# An antibody Fv against a bacterial KTSC domain

The target is a bacterial KTSC domain-containing protein, and the sequence used here may represent just one domain of it.

Target sequence: MERSPVSSSNVESVGYDEDSETLEVEFKNGTLYQYFDVPQSAFNGLVNADSVGGYLAENIKGVYRYSRV

The site centres on a helical stretch from G53 to N59. Around it lie loop residues S8 to N10, D50, S51 and K61 to V63, and strand residues Y33, Y35, Y66 and R68.

Starting Fv: VH: QVQLQQSGPGLVKPSQTLSLTCGISGDSITTPYVWWNWLRQSPSRGLEWLGRTFTAYEPENDYAVSMKSRITINPDTSRNQFSLQLNSVTPEDTAVYYCARQIRDGSGGGGWAADVWGRGTLVTVSS VL: QSVLTQPPSASGTPGQRVTISCSGSSSITGENDVNWYQQVPGKPPKLLIYYNNQRPSGVSDRFSGSKSGTSASLAISGLQSEDEADYYCEALDGDLEGYVFGGGTKLTVL

Folding the sequences together gives this model.
Amino acid sequence: MERSPVSSSNVESVGYDEDSETLEVEFKNGTLYQYFDVPQSAFNGLVNADSVGGYLAENIKGVYRYSRV
Amino acid sequence: QVQLQQSGPGLVKPSQTLSLTCGISGDSITTPYVWWNWLRQSPSRGLEWLGRTFTAYEPENDYAVSMKSRITINPDTSRNQFSLQLNSVTPEDTAVYYCARQIRDGSGGGGWAADVWGRGTLVTVSS
Amino acid sequence: QSVLTQPPSASGTPGQRVTISCSGSSSITGENDVNWYQQVPGKPPKLLIYYNNQRPSGVSDRFSGSKSGTSASLAISGLQSEDEADYYCEALDGDLEGYVFGGGTKLTVL
């Protein structure tokens, strides 16, 4: 999945596939996670947030099912 | 009723590892939409969030930036409990340690709140 | 110093209304919701307000919360002697990507 770099203390890059509604997050510790059934509105919220890592912690983690890639 | 039961030693020597356990009754550590947290409180620094674990799927952990190099939170689903390990402690780690359940209300705003807390465990770091 | 600033103390007499402020930055209280906790001495914190203004079941409607800009406020109306406690605000810090608490406000009921 194509990912864009972000400024965050924990997150290296994020990507989104609209057709599968899958958010992909690369963390600075080298791990890669996919979050499923993430609506585009949540992805738009993530990339427009003042803090991408903060938005992820409040609105994505623990909210959507996920898998480590 | 959800209750959190803390256990672990109250005295730890400097440079050693602080280890605490939080048992959960009335809920499951694998419950979706629930984070399991460790926090601490001291007169000098007040309340500090240390980290949290989410275990509905593969464990996902978040740690406070100030603690990342020393902290591990381990869920144990078979015993319905989660532990804190804090390495290389100093007297500045003396505090009352709490575990807490953090939930998200579906009523709209977003965000997580600690709605159930353990009683606290005083851990003194001293020679 | 705490990244969430609260007055260290507040006081009132029974029946009065008291407010406690909590100020942070745009990446903390500006962007993120604020929770409030009550702590009676010798006990763990208790969730009092979440999402700026929501009360959990079992919390009196004498407690209310609000947020405007980067400042949050806890209001206690009809002050009672059992309201004497420490009060903490809490929010996610977007720069630290973790939760932070205010320094606490000791409320004395005169």

Heavy-chain residues carry the prefix H:, light-chain residues L:, and target residues none. Numbering is sequential along each chain and follows no antibody scheme. All structures and binding outcomes here come from computation, not from experiment. Each mutant is made from, and compared with, the working design, meaning the best one so far.

## The loops around the site

The first mutant pairs H:T31→S with L:E31→S and is predicted to be severely damaging. H:T31 makes no lasting target contact, while L:E31, in CDR-L1, lies against D50 and hydrogen-bonds to its backbone despite their like charges. Serine may be too short to reach, but the mutant cannot be placed reliably on the target, and neither edit is tested alone.

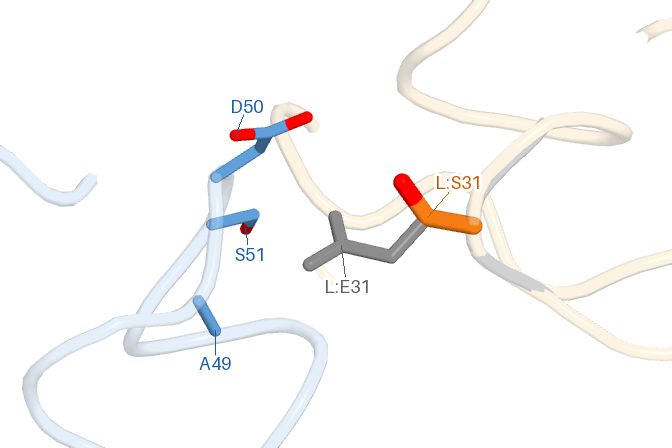
L:E31→S overlaid on the earlier pose near D50 and S51, with the old side chain gray, the new one orange and target residues blue. These views use one predicted model apiece and draw its polar contacts as dashes; the text counts only contacts that most of the models share.

For H:R52→K with H:E58→V, the predicted effect is strongly negative. In CDR-H2, H:R52 hydrogen-bonds to the backbone of A57, and H:E58 to Y66 and the backbone of R68. Lysine keeps the charge but lacks arginine's reach and hydrogen-bonding geometry, while valine has no polar side chain. Either change could explain why no dependable binding mode emerges.

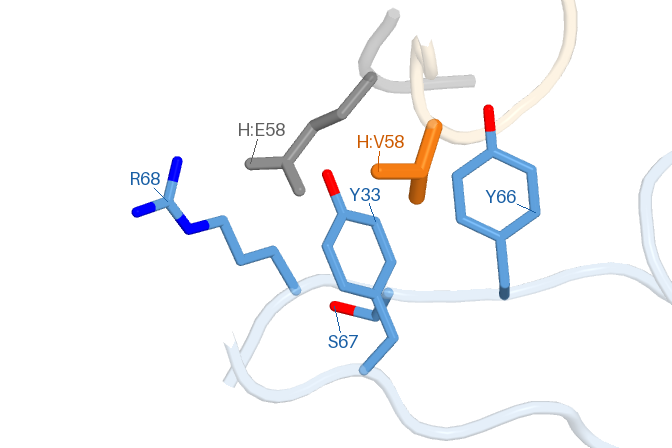
H:E58→V superimposed on the earlier pose beside Y33, Y66 and R68.

Combining H:Y57→R with L:E97→D gives a much poorer predicted binder. H:Y57 rests against R65 and Y66, so an arginine there would put positive charge beside R65. L:E97, in CDR-L3, hydrogen-bonds across S8, S9 and N10, and aspartate, one methylene shorter, may fall short of that loop. The modelled pose is too uncertain to tell these explanations apart.

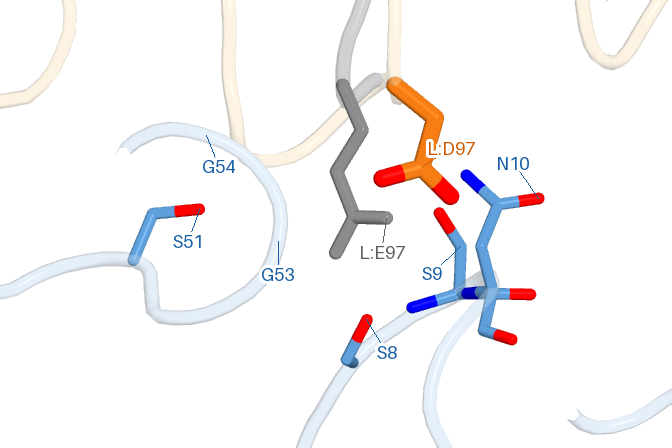
L:E97→D laid onto the earlier pose, with S8, S9, N10 and G53.

## CDR-H2 and the strand face

H:Y57→G together with H:E60→L is predicted to be advantageous. Glycine gives up the tyrosine's packing on R65 and only grazes Y66. At H:60, glutamate hydrogen-bonds to Y35 and lies against K61 and Y66; leucine drops that bond, keeps the packing and adds Y33. Elsewhere, H:W35 loses contact with G62, and H:E58 loses its bond to the R68 backbone.

A nonpolar side chain plausibly suits these tyrosine rings and the aliphatic stem of K61 better than a carboxylate, which is costly to strip of water. Glycine might also let the loop settle differently, so the credit belongs to the pair. Both edits enter the working design.

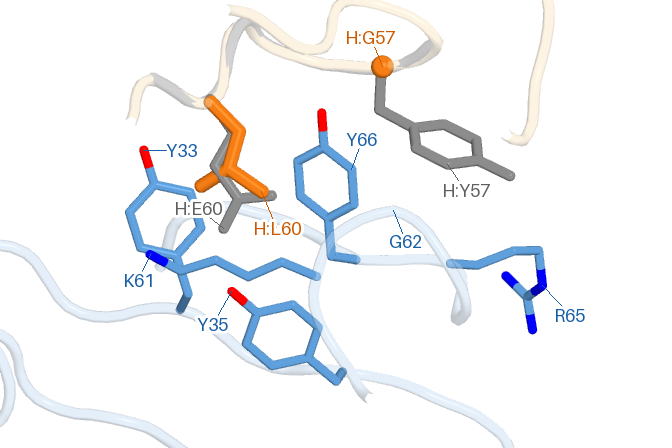
H:E60→L and H:Y57→G among Y33, Y35, K61, R65 and Y66.

The next mutant, H:W35→F with L:L96→I, is predicted to be highly deleterious. H:W35, in CDR-H1, lies against K61, whereas L:L96 only brushes S9. The smaller ring may cover the lysine less well, or isoleucine's branching may disturb CDR-L3. With no trustworthy pose, both remain conjectures.

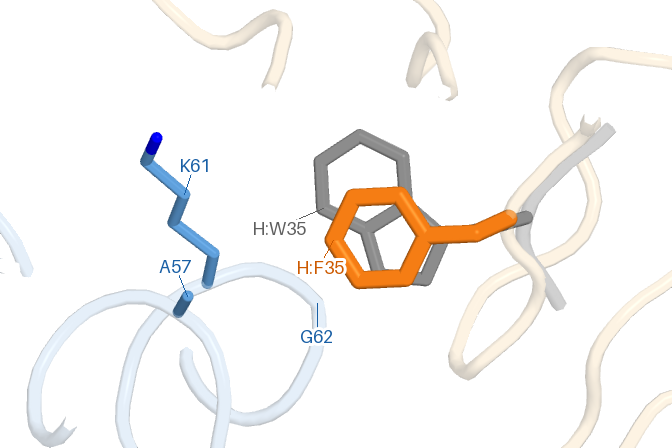
H:W35→F near A57, K61 and G62.

H:F54→W alone has a large negative predicted effect. Both rings pack against G62 and Y66, so the contacts do not explain the loss. Perhaps the bulkier indole fits less well against the exposed glycine backbone.

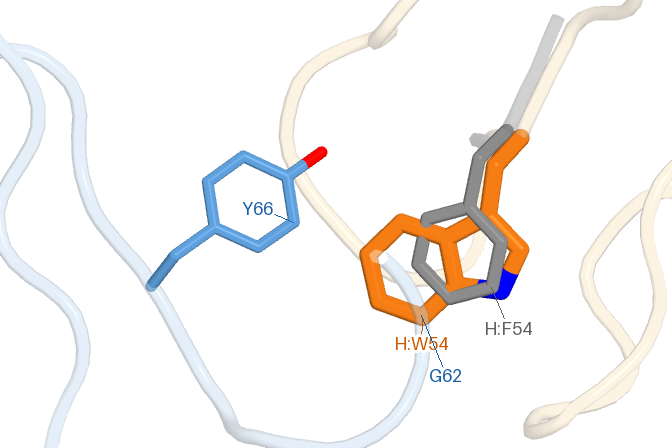
H:F54→W beside G62 and Y66.

## The helix and its neighbours

H:W112→L plus L:L92→F is predicted to be very damaging. H:W112, in CDR-H3, covers E58 and G62 and hydrogen-bonds to the E58 backbone, which a leucine side chain cannot do. L:L92 sits against G54 and E58, where a rigid ring may crowd the helix. No convincing pose is found.

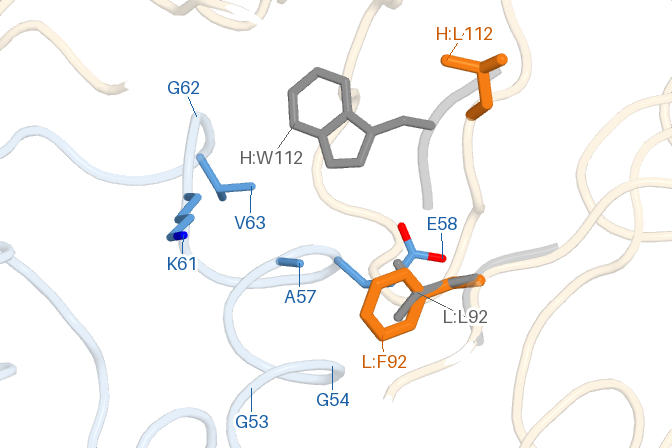
H:W112→L and L:L92→F overlaid on the earlier pose near G54, E58 and G62.

With L:G94→L and L:Y99→H, the Fv is a far poorer predicted binder. L:G94 hydrogen-bonds to S51 through its backbone, a close approach that may leave no room for a side chain. L:Y99 both touches and hydrogen-bonds to E58, and histidine has less reach. The mutant's position on the target is unresolved.

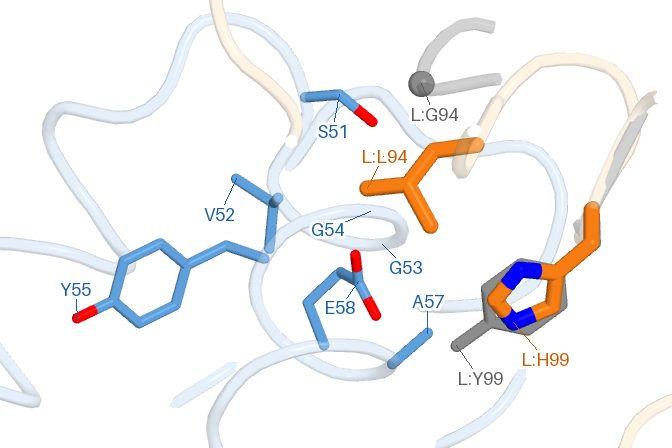
L:G94→L and L:Y99→H placed on the earlier pose, with S51, G54 and E58.

The predicted effect of H:W112→N with L:G94→H is also sharply negative, again without a reliable pose. Asparagine can donate a hydrogen bond but cannot cover E58 and G62 as the indole does, and histidine adds bulk near S51. Both positions have now been changed in different ways with similar results, though never singly.

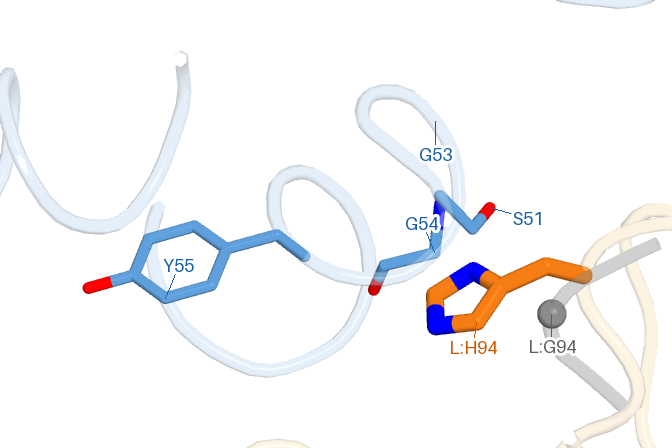
L:G94→H superimposed on the earlier pose near S51, G53, G54 and Y55.

L:L92→Y and L:Y99→V together are predicted to be strongly deleterious. Another aromatic ring replaces the leucine over G54, while valine removes the hydroxyl that bonds to E58. The helix may need the original arrangement of a compact side chain beside a long hydrogen-bond donor, although the pose is too doubtful to confirm this.

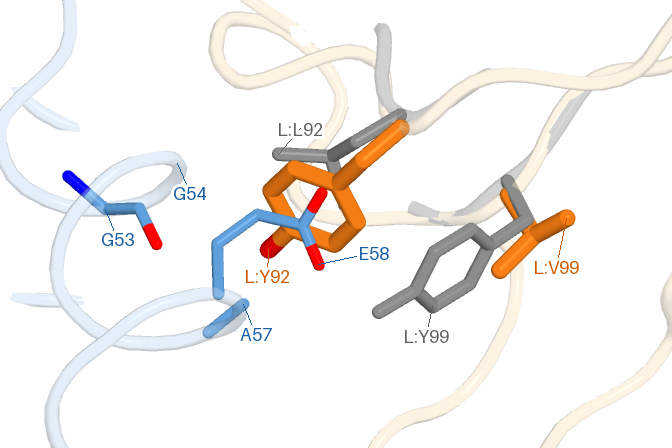
L:L92→Y and L:Y99→V laid onto the earlier pose beside G54, A57 and E58.

## The flanking loops

H:F54→V by itself yields a much poorer predicted binder with no well-defined pose. Valine probably cannot span G62 and Y66 as the phenyl ring does. Taken with the tryptophan result, this suggests a position that needs a particular size and shape, with hydrophobicity alone being insufficient.

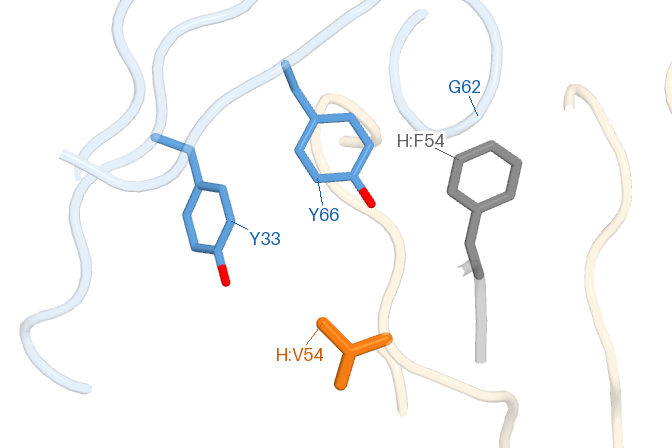
H:F54→V overlaid on the earlier pose, with Y33, G62 and Y66.

L:N32→A with L:D95→Q is predicted to be neutral. The asparagine's faint contact with E58 disappears with alanine, and glutamine skims S9 and S51 just as the aspartate does. Neither original side chain appears to contribute much. The working design stays unchanged.

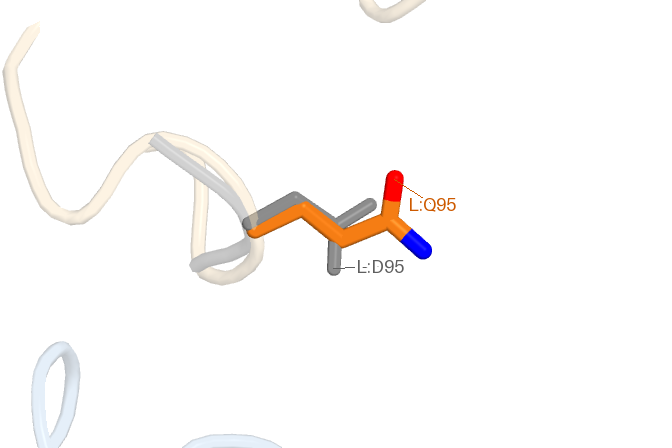
L:D95→Q, with no target residue near enough to draw.

Reverting H:L60→E while making L:E97→D has a heavily negative predicted effect, and no credible pose remains. The mutant removes the leucine that packs on Y33, K61 and Y66 and shortens the side chain reaching S8 to N10. Both mutants carrying L:D97 fare badly, which casts suspicion on it, but each includes another edit.

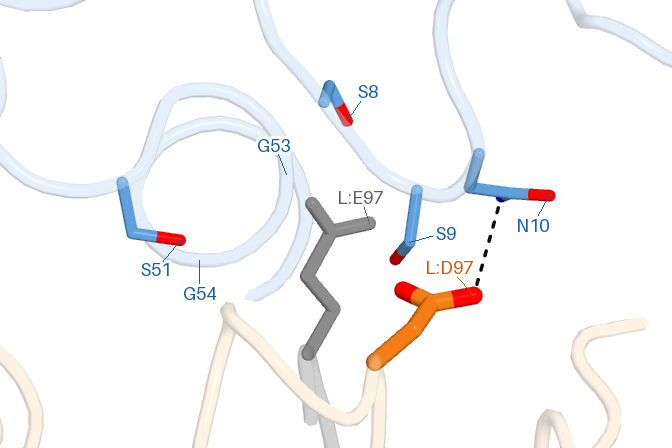
L:E97→D beside S8, S9, N10 and G53.

H:W35→D with H:R104→L is predicted to be severely damaging. H:R104, in CDR-H3, hydrogen-bonds to N59 and the E58 backbone and lies against V63; a leucine side chain could offer only the packing. Aspartate at H:35 complements the charge of K61 but removes the ring that rests on it. The modelled complex is unreliable, so the loss cannot be apportioned.

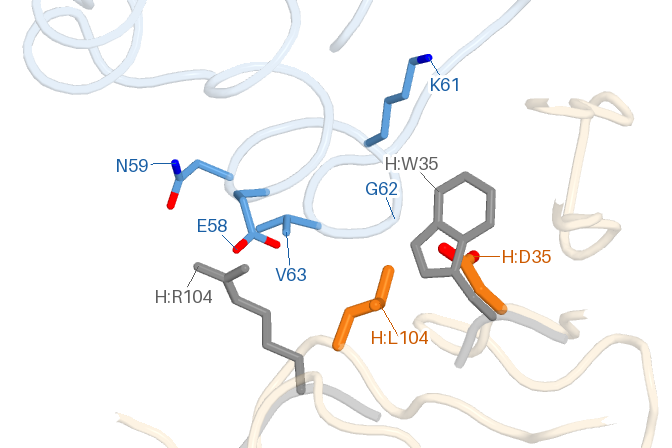
H:R104→L and H:W35→D placed on the earlier pose near E58, N59, K61 and V63.

## CDR-H1 and CDR-L1

H:V34→T is predicted to be beneficial. Neither residue makes a lasting contact with the target, so the interface offers no direct explanation. Threonine keeps valine's shape while adding a hydroxyl, which might help position its neighbours H:Y33 and H:W35. The edit is carried forward.

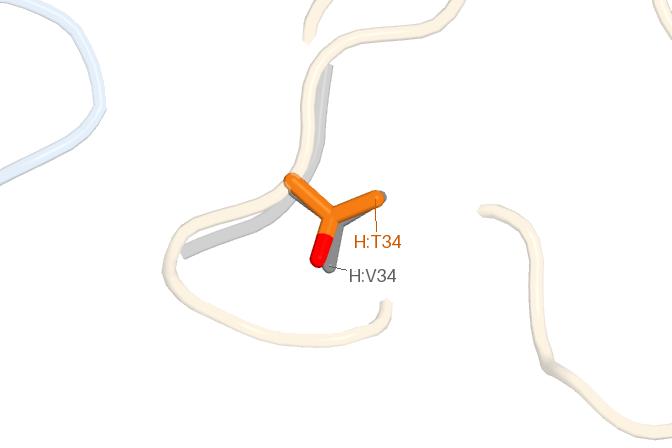
H:V34→T, with no target residue close enough to show.

L:E31→D with L:N32→W gives a better predicted binder. Aspartate no longer packs against D50 as the glutamate does, though the like charges stay close. Tryptophan replaces a glancing contact with E58 by packing across G54, Y55 and E58. Since alanine here is tolerated in an earlier pair, the indole plausibly covers helix surface that asparagine leaves unused, but its share of the gain is not isolated. Both edits join the working design.

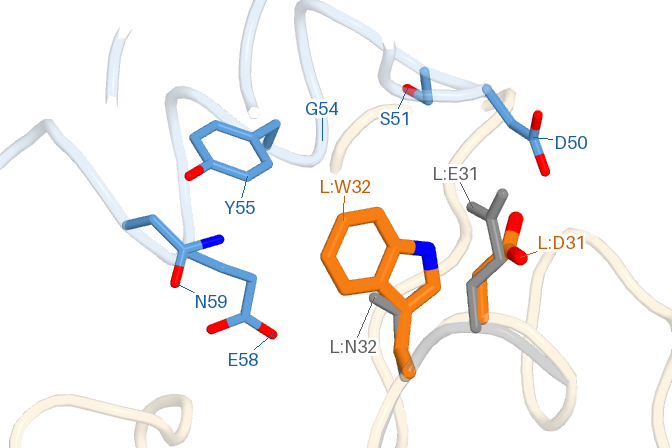
L:N32→W and L:E31→D near D50, G54, Y55 and E58.

For H:W35→Q alone, the predicted effect is strongly negative. Glutamine loses the contact with K61 and makes no stable replacement. H:F54 now touches K61 and forms a backbone hydrogen bond to Y66, H:A56 loses its own to Y66, and H:R52 ends up near the like-charged K61. The indole therefore seems both to cover the lysine and to keep CDR-H2 in place, consistent with the poor results of the mutants carrying phenylalanine or aspartate here.

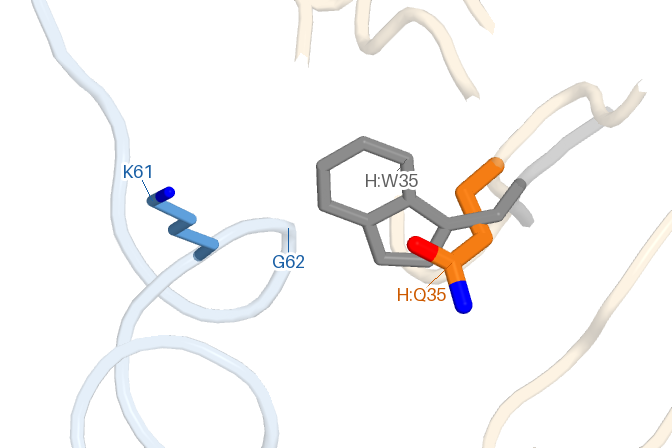
H:W35→Q beside K61 and G62.

## The resulting design

The best design overall carries H:V34→T, H:Y57→G, H:E60→L, L:E31→D and L:N32→W. It is a far better predicted binder than the starting Fv, and its interface is modelled with confidence.

Final Fv: VH: QVQLQQSGPGLVKPSQTLSLTCGISGDSITTPYTWWNWLRQSPSRGLEWLGRTFTAGEPLNDYAVSMKSRITINPDTSRNQFSLQLNSVTPEDTAVYYCARQIRDGSGGGGWAADVWGRGTLVTVSS VL: QSVLTQPPSASGTPGQRVTISCSGSSSITGDWDVNWYQQVPGKPPKLLIYYNNQRPSGVSDRFSGSKSGTSASLAISGLQSEDEADYYCEALDGDLEGYVFGGGTKLTVL

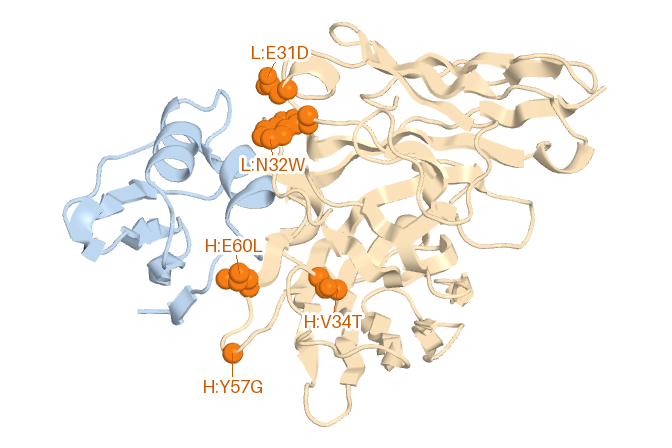
The whole final complex, with the target pale blue, the binder pale orange and side chains that differ from the start as orange spheres.

## What this target wants

The predictions favor close-fitting packing around K61, G62 and Y66. The clearest evidence, from single edits, supports tryptophan at H:35 against K61 and phenylalanine at H:54 across G62 and Y66. Leucine at H:60, introduced with glycine at H:57, suits the patch formed by Y33, K61 and Y66. Threonine is favored at H:34 without touching the target.

On the helix, the predictions favor broad rings at H:W112 and L:W32, the latter tested only alongside L:D31, and a compact aliphatic side chain at L:L92. They also favor retaining the long hydrogen-bonding side chains: H:R52 to A57, H:R104 to E58 and N59, L:Y99 to E58, and L:E97 to the S8–N10 loop. L:G94 is best left as glycine beside S51, and H:E58 kept beside Y66 and R68. These preferences rest on paired edits and are less certain.

The changes to avoid, as modelled, are shrinking H:W35, resizing H:F54 in either direction, shortening the polar anchors and adding bulk at L:92 or L:94. Even conservative substitutions at established contacts accompany large predicted losses, so lightly engaged positions at the rim look like the safer places to build.